# Substitutions in a minibinder against SdhE

The target was the FAD assembly factor SdhE from Hyphomicrobiales.

Target sequence: MDMESDAHTVRLRRLKFRAWHRGIREMDLIFGRFADARLAELDEADLAAFEVLLDEQDKDVFSWYCGEVPLPPEHDTPFFAKLRAFPVHQM

Starting minibinder: QESFEERIDMLEFLVDRGEMTLREFDYAKKWFERQIREGYIKGEEAERIARRLRSLRERVKRREQ

Co-folded model of the target and the binder:
């Protein structure tokens, strides 16, 4: 495995770890279950958008996700649409 | 499913590679603290995990200096 492939693997492991270890339980489920199901399929633009969104406070992300507060332009991306469409509660 | 020790091991791996900012680390730290507060991590395990988190946090802080 070459060094670029190694770096990509570490990036995905880091992203998945961050997705599952949030400050509130609902965000663990929203981010973590999405990451478990979709992470390997995401293109670079989606991966970057996910990483940027993970830098936000859970309270803010949850309010945007639920639609209680308008989605900021910087997060109005195809990635966010995929996140909102993902069926978190289907087991 | 990963044990709490396995989750700390992954966190340490990421810290060792310089892949965690202090802000990102503190999100994970809050997650572990919640598991302790809610009783999923108890006794000696909780004390051990708290010590590992403090040690790792100092390493992250120094790297950001």
């Amino acid at each position: 495995m070459d060094m670029e492939s190694d770096a990509h693997t570490v990036r995905l492991r880091r992203l998945k770890f961050r997705a599952w270890h949030r400050g509130i339980r609902e965000m663990d489920l929203i981010f973590g279950r999405f990451a478990d199901a979709r992470l390997a399929e995401l293109d670079e633009a989606d991966l970057a958008a996910f990483e940027v969104l993970l830098d936000e406070q859970d309270k803010d992300v949850f309010s945007w996700y639920c639609g209680e507060v308008p989605l900021p332009p910087e997060h109005d991306t195809p990635f966010f649409a995929k996140l909102r469409a993902f069926p978190v509660h289907q087991m | 499913q990963e044990s709490f020790e396995e989750r700390i091991d992954m966190l340490e791996f990421l810290v060792d590679r310089g892949e965690m900012t202090l802000r990102e680390f503190d999100y994970a730290k809050k997650w572990f603290e919640r598991q302790i507060r809610e009783g999923y991590i108890k006794g000696e395990e909780a004390e051990r995990i708290a010590r590992r988190l403090r040690s790792l946090r100092e390493r992250v802080k120094r790297r950001e200096q």

Every structure and outcome here was computed, so the verdicts reflect predictions rather than measured affinities.

## Round 1: M10E

Predicted affinity for the target improved after M10E. In the binder's first helix, Met10 had packed against target Arg13 and Phe17. Glutamate kept the Phe17 contact and formed a salt bridge with Arg13, so the gain probably came from pairing opposite charges. This variant became the template, the design on which further substitutions were made.

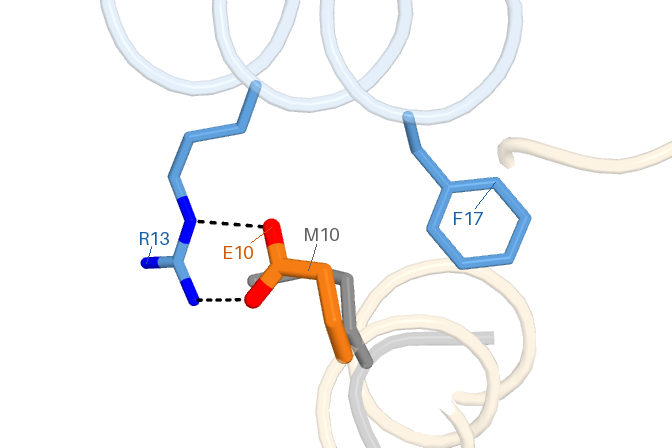
M10E beside target Arg13 and Phe17, with the old side chain gray, the new one orange and target residues blue. The close-ups each come from a single predicted structure, whose polar contacts are dashed; the text counts only contacts that most of the models share.

## Round 2: L14K

Scoring L14K suggested far poorer binding. Leu14, in the first helix, had rested against target Arg14 and Phe17. The lysine variant could not be docked reliably, plausibly because it replaced a hydrophobic contact with a positive charge beside target arginines. The template stayed.

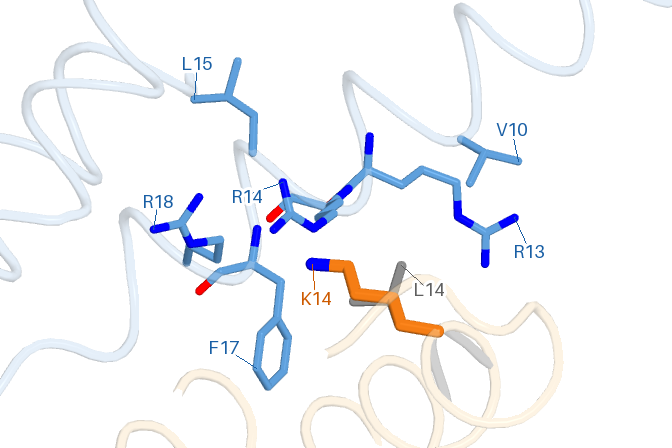
L14K, laid onto the earlier design's pose, near target Arg13, Arg14, Phe17 and Arg18.

## Round 3: E10Q and L11Y

E10Q and L11Y, placed in the template, shifted predicted binding sharply for the worse. Gln10 touched target Arg13 but lost the salt bridge and the Phe17 contact. Tyr11 kept leucine's packing on target Phe17 and added a hydrogen bond to target His21, while binder Arg7 lost its own. Removing the charge may have hurt, but the pair was rejected without separating their effects.

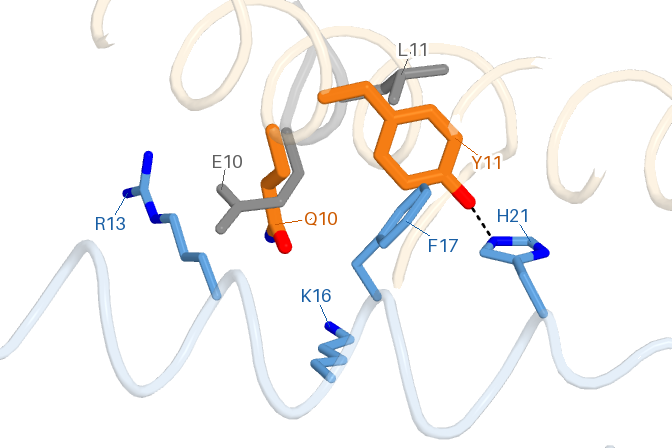
E10Q and L11Y near target Arg13, Lys16, Phe17 and His21, with the old binder laid onto the new pose.

## Round 4: F13D and W31N

Against the template, the F13D and W31N variant was predicted to bind far more weakly. Binder Phe13 had covered target Val10 and Arg13. Trp31, in the second helix, had lain against target His21 and Arg22 and hydrogen-bonded to target Asp28. Exchanging both rings for small polar groups left no trustworthy complex, perhaps through lost packing, and neither was kept.

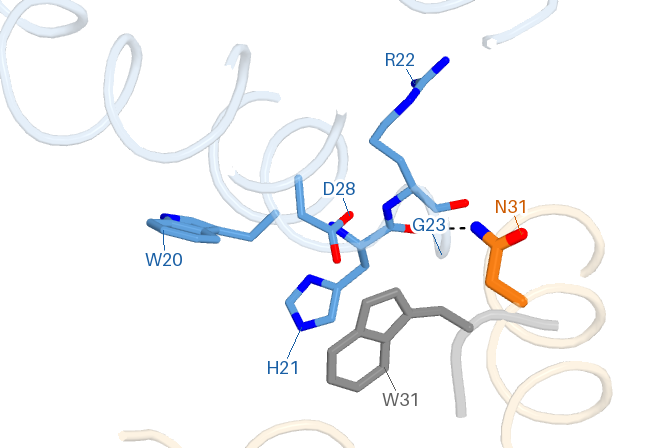
W31N near target Trp20, His21, Arg22 and Asp28.

## Round 5: F32L and R34E

What F32L and R34E did, basically, was reduce predicted binding. In the binder's second helix, Phe32 had only grazed target Phe17, whereas Arg34 had bonded to the target's Arg22 backbone and formed a salt bridge with its Asp28. Neither replacement held a contact. Glutamate may have been repelled by Asp28, though F32L could also have contributed. Both were dropped.

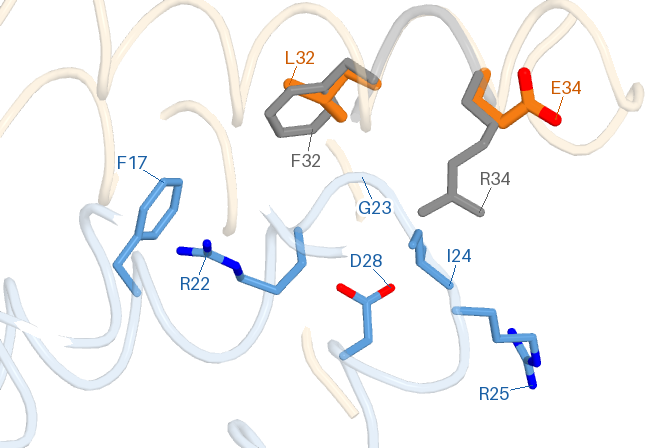
R34E and F32L near target Phe17, Arg22, Arg25 and Asp28.

## Round 6: R7E and Y27F

Predicted affinity was essentially unchanged after R7E and Y27F. Binder Glu7 hydrogen-bonded to target His21, as arginine had. Binder Phe27 still leaned on target Arg22 but, lacking tyrosine's hydroxyl, lost the hydrogen bond to target Asp58. That bond therefore seemed dispensable. The template was retained.

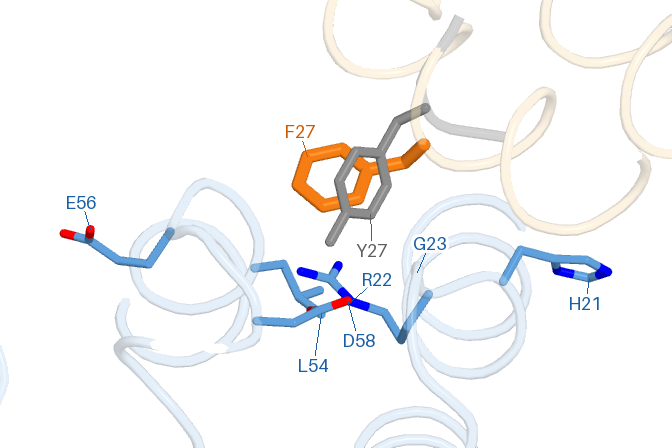
Y27F near target Arg22, Glu56 and Asp58.

## Round 7: M20F

Scoring M20F suggested about the same binding. Met20, in the loop between the binder's first two helices, had made no lasting contact. Phenylalanine reached target Phe17 and Arg18, but binder Ala28 lost touch with Phe17. One contact may simply have offset another, and M20F was not adopted.

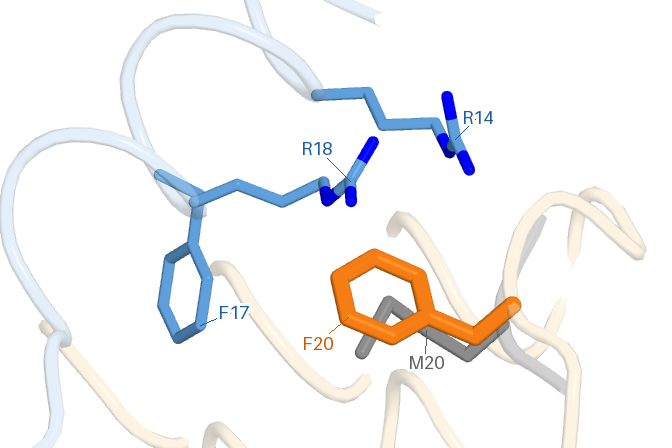
M20F near target Arg14, Phe17 and Arg18.

## Round 8: E10M and R17N

Placed in the template, E10M and R17N shifted predicted binding unfavorably. Met10 kept the packing on target Phe17 but gave up the salt bridge to Arg13. Binder Arg17 had paired with target Asp6, which asparagine did not reach. The loss agreed with round 1, although R17N may have shared the blame. Both were discarded.

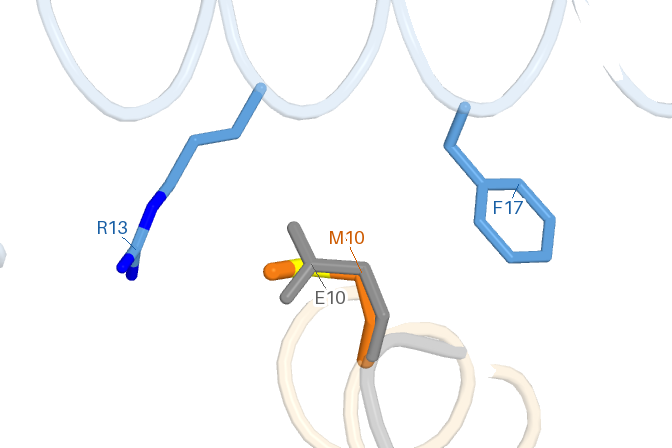
E10M beside target Arg13 and Phe17.

## Round 9: R7L and W31F

The R7L and W31F variant was expected to bind much more weakly than the template. Binder Leu7 packed on target His21 in place of a hydrogen bond. Binder Phe31 touched target His21 and Asp28, but lost the Arg22 contact and, having no ring NH, the hydrogen bond to Asp28. Purely nonpolar groups may suit this polar patch poorly, though neither was tested alone. The template stood.

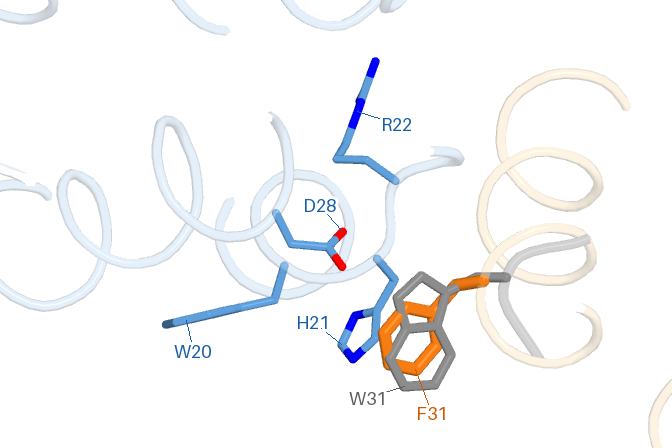
W31F near target Trp20, His21, Arg22 and Asp28.

## Round 10: W31H

Basically, W31H left predicted binding as it was. Histidine stayed against target His21 and hydrogen-bonded to the target's Arg22 backbone instead of Asp28. A ring able to donate a hydrogen bond thus appeared sufficient here, even with a different partner. The template kept Trp31.

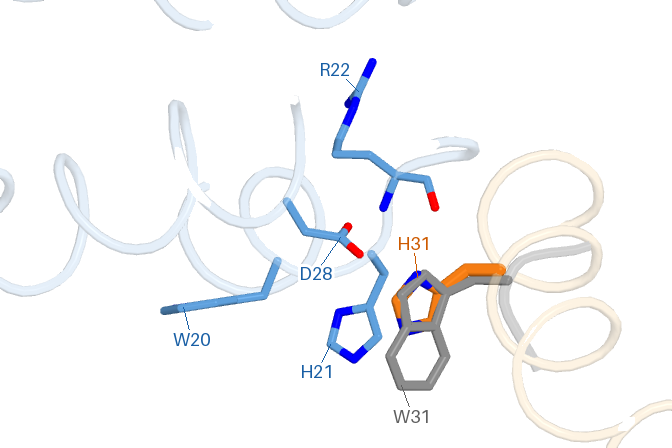
W31H near target Trp20, His21, Arg22 and Asp28.

## Round 11: A28L and R34T

After A28L and R34T, computed affinity was about the same. Binder Leu28 met target Phe17, as alanine had. Thr34 lost arginine's links to target Arg22 and Asp28. Either those links mattered little or the larger leucine compensated. Neither substitution was carried forward.

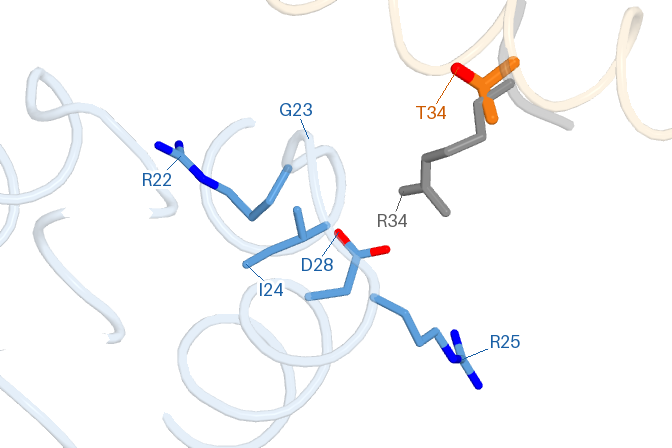
R34T near target Arg22, Gly23, Arg25 and Asp28.

## Round 12: R17K and W31D

Scoring R17K and W31D pointed to poorer binding. Binder Lys17 packed on target Val10 rather than pairing with Asp6. Binder Asp31 still touched target His21 but put a negative charge near target Asp28, tryptophan's former hydrogen-bond partner. Repulsion was a plausible cause, alongside the lost salt bridge, and the pair was rejected.

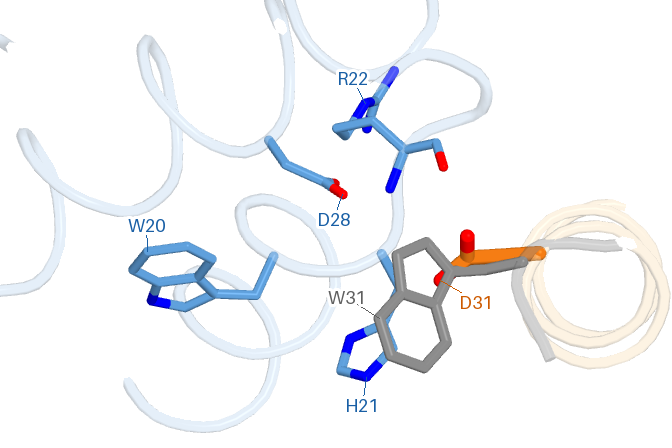
W31D near target Trp20, His21, Arg22 and Asp28.

## Round 13: E24K and A28S

In the template, E24K and A28S moved predicted binding in the unfavorable direction. Glu24, in the binder's second helix, had formed salt bridges with target Arg14 and Arg18 while sitting close to target Asp55. Lysine reversed this, pairing with Asp55 but facing the arginines with like charge, probably a poor trade. Binder Ser28 also only brushed target Phe17 and His21. The template was unchanged.

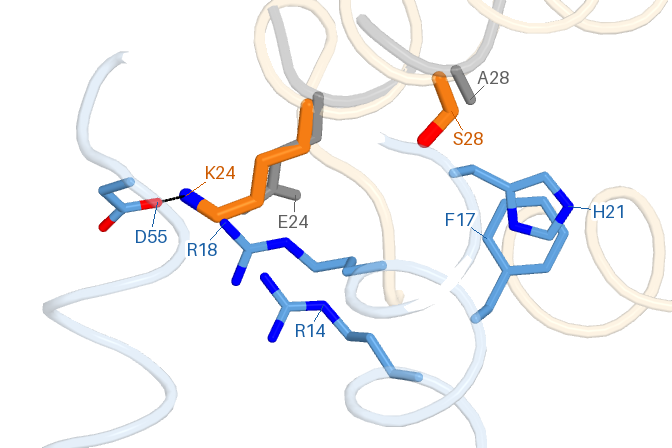
E24K and A28S near target Arg14, Phe17, Arg18, His21 and Asp55.

## Round 14: F13L and E24I

Compared with the template, the F13L and E24I variant was modelled as a far weaker binder. Binder Leu13 kept target Arg13 but lost Val10. Ile24 packed on target Arg18 with no salt bridges left. A hydrophobic group among charged residues likely fitted badly, though the smaller Leu13 may also have cost something. Both were set aside.

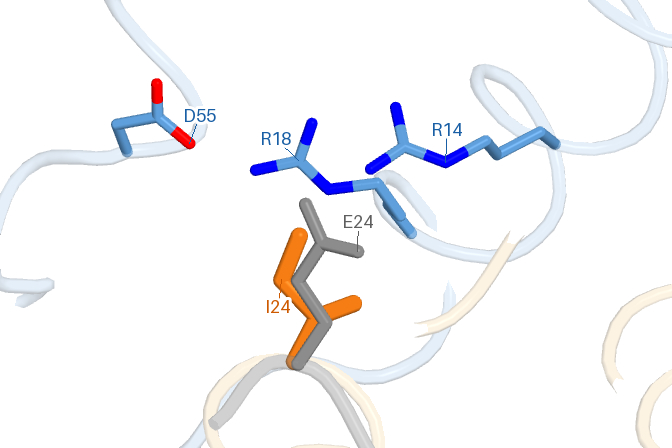
E24I near target Arg14, Arg18 and Asp55.

## Round 15: R34Q

In essence, R34Q left expected binding unaltered. Glutamine only skimmed target Gly23, giving up the bonds to target Arg22 and Asp28. This single substitution suggested that binder Arg34 contributed less than its contacts implied. It was not adopted.

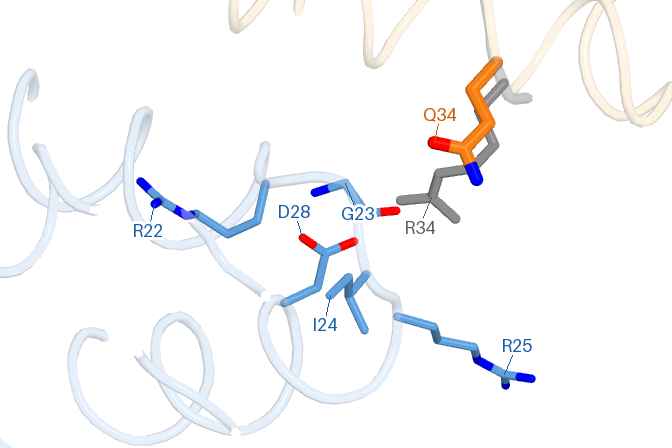
R34Q near target Arg22, Gly23, Arg25 and Asp28.

## Round 16: L14F and E24Q

Predicted affinity improved after L14F and E24Q. Binder Phe14 kept leucine's contacts with target Arg14 and Phe17 and extended to Arg13; aromatic rings often lie well against arginine. Gln24 exchanged the salt bridges for hydrogen bonds to target Arg14 and Asp55 and packed on Arg18. A neutral amide can engage both charges without repelling either. Either substitution could have supplied the gain, and both entered the template.

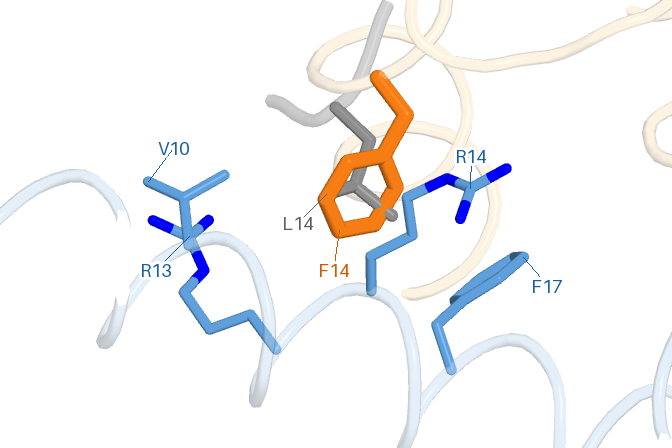
L14F among target Val10, Arg13, Arg14 and Phe17.

## Round 17: L11Q and R34P

Scoring L11Q and R34P suggested much poorer binding. Binder Gln11 still met target Phe17, though with a more polar side chain. Pro34 lost arginine's contacts with target Gly23, Ile24, Arg25 and Asp28. Since glutamine had been tolerated at position 34, proline's disruption of the helix or the loss of Leu11 seemed likelier explanations. Neither was kept.

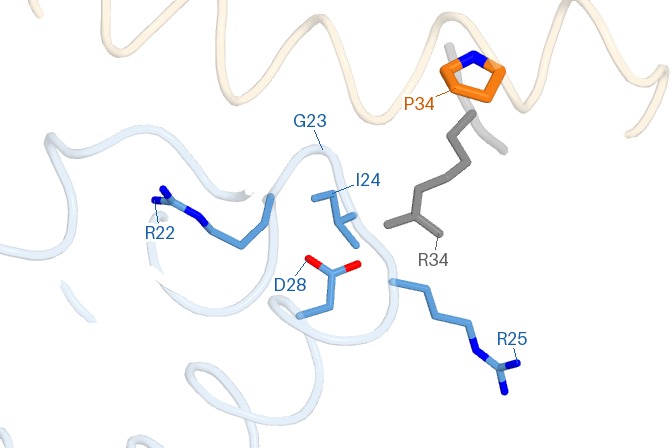
R34P near target Gly23, Ile24, Arg25 and Asp28.

## Round 18: E19R and R34K

E19R and R34K, introduced into the template, shifted predicted binding strongly for the worse. In the binder's loop, Arg19 preserved the backbone hydrogen bond to target Arg14 and added contact with Val10. Lys34 only grazed target Gly23, much as the tolerated glutamine had. The contacts did not explain so large a drop, although added positive charge near target Arg14 may have mattered. The template stayed.

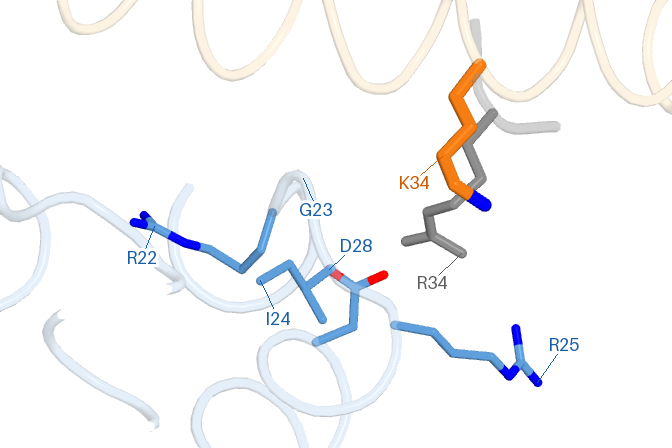
R34K near target Gly23, Ile24, Arg25 and Asp28.

## Round 19: R23N and Y27V

Set against the template, the R23N and Y27V variant was predicted to bind more tightly. In the binder's second helix, Asn23 gave up arginine's hydrogen bond to the target's Asp55 backbone. Val27 remained against target Arg22 but lost tyrosine's bonds to the target's Glu56 and Gln57 backbone. No new contact accounted for the gain. Both substitutions were kept.

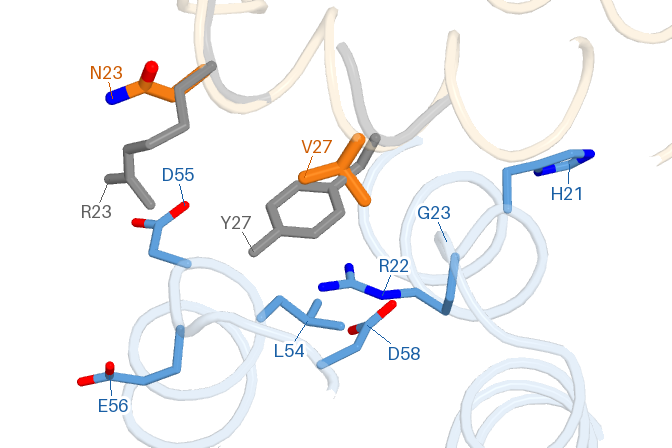
Y27V and R23N near target Arg22, Asp55, Glu56 and Asp58.

## The resulting design

The best design carried M10E, L14F, R23N, E24Q and Y27V. It was predicted to bind far better than the starting minibinder, with a confidently modelled interface.

Final sequence: QESFEERIDELEFFVDRGEMTLNQFDVAKKWFERQIREGYIKGEEAERIARRLRSLRERVKRREQ

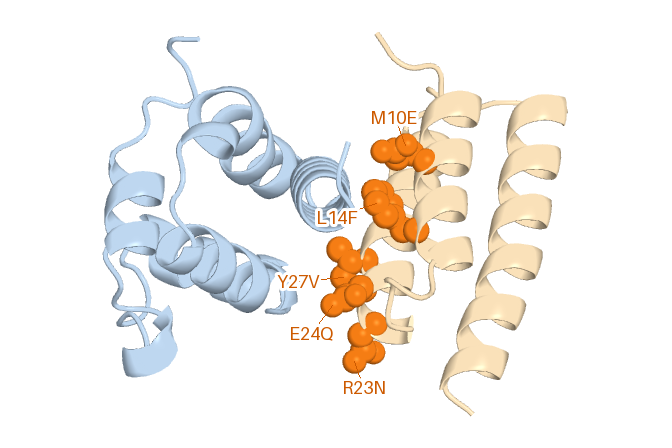
The final complex, with the target pale blue, the binder pale orange and side chains that differ from the start as orange spheres.

## What SdhE wants from a binder

The predictions favored covering the target helix that bears Val10, Arg13, Arg14 and Phe17. Binder position 10 did best with glutamate facing target Arg13, the only gain traced to a single substitution. The best design surrounded it with hydrophobic groups: Leu11, Phe13 and Phe14.

In the binder's second helix, the predictions favored a polar side chain at position 24, with glutamine bridging target Arg14 and Asp55 in the best design. Position 31 suited a hydrogen-bonding ring, tryptophan or histidine, against target His21. Positions 23 and 27 did well with smaller residues, and position 34 tolerated glutamine despite losing its salt bridge.

The clearest thing to avoid was lysine at binder position 14. On the weaker evidence of paired substitutions, the predictions also disfavored losing the charge at 10 or the ring at 13, arginine at 19, lysine or isoleucine at 24, asparagine, aspartate or phenylalanine at 31, and glutamate, lysine or proline at 34.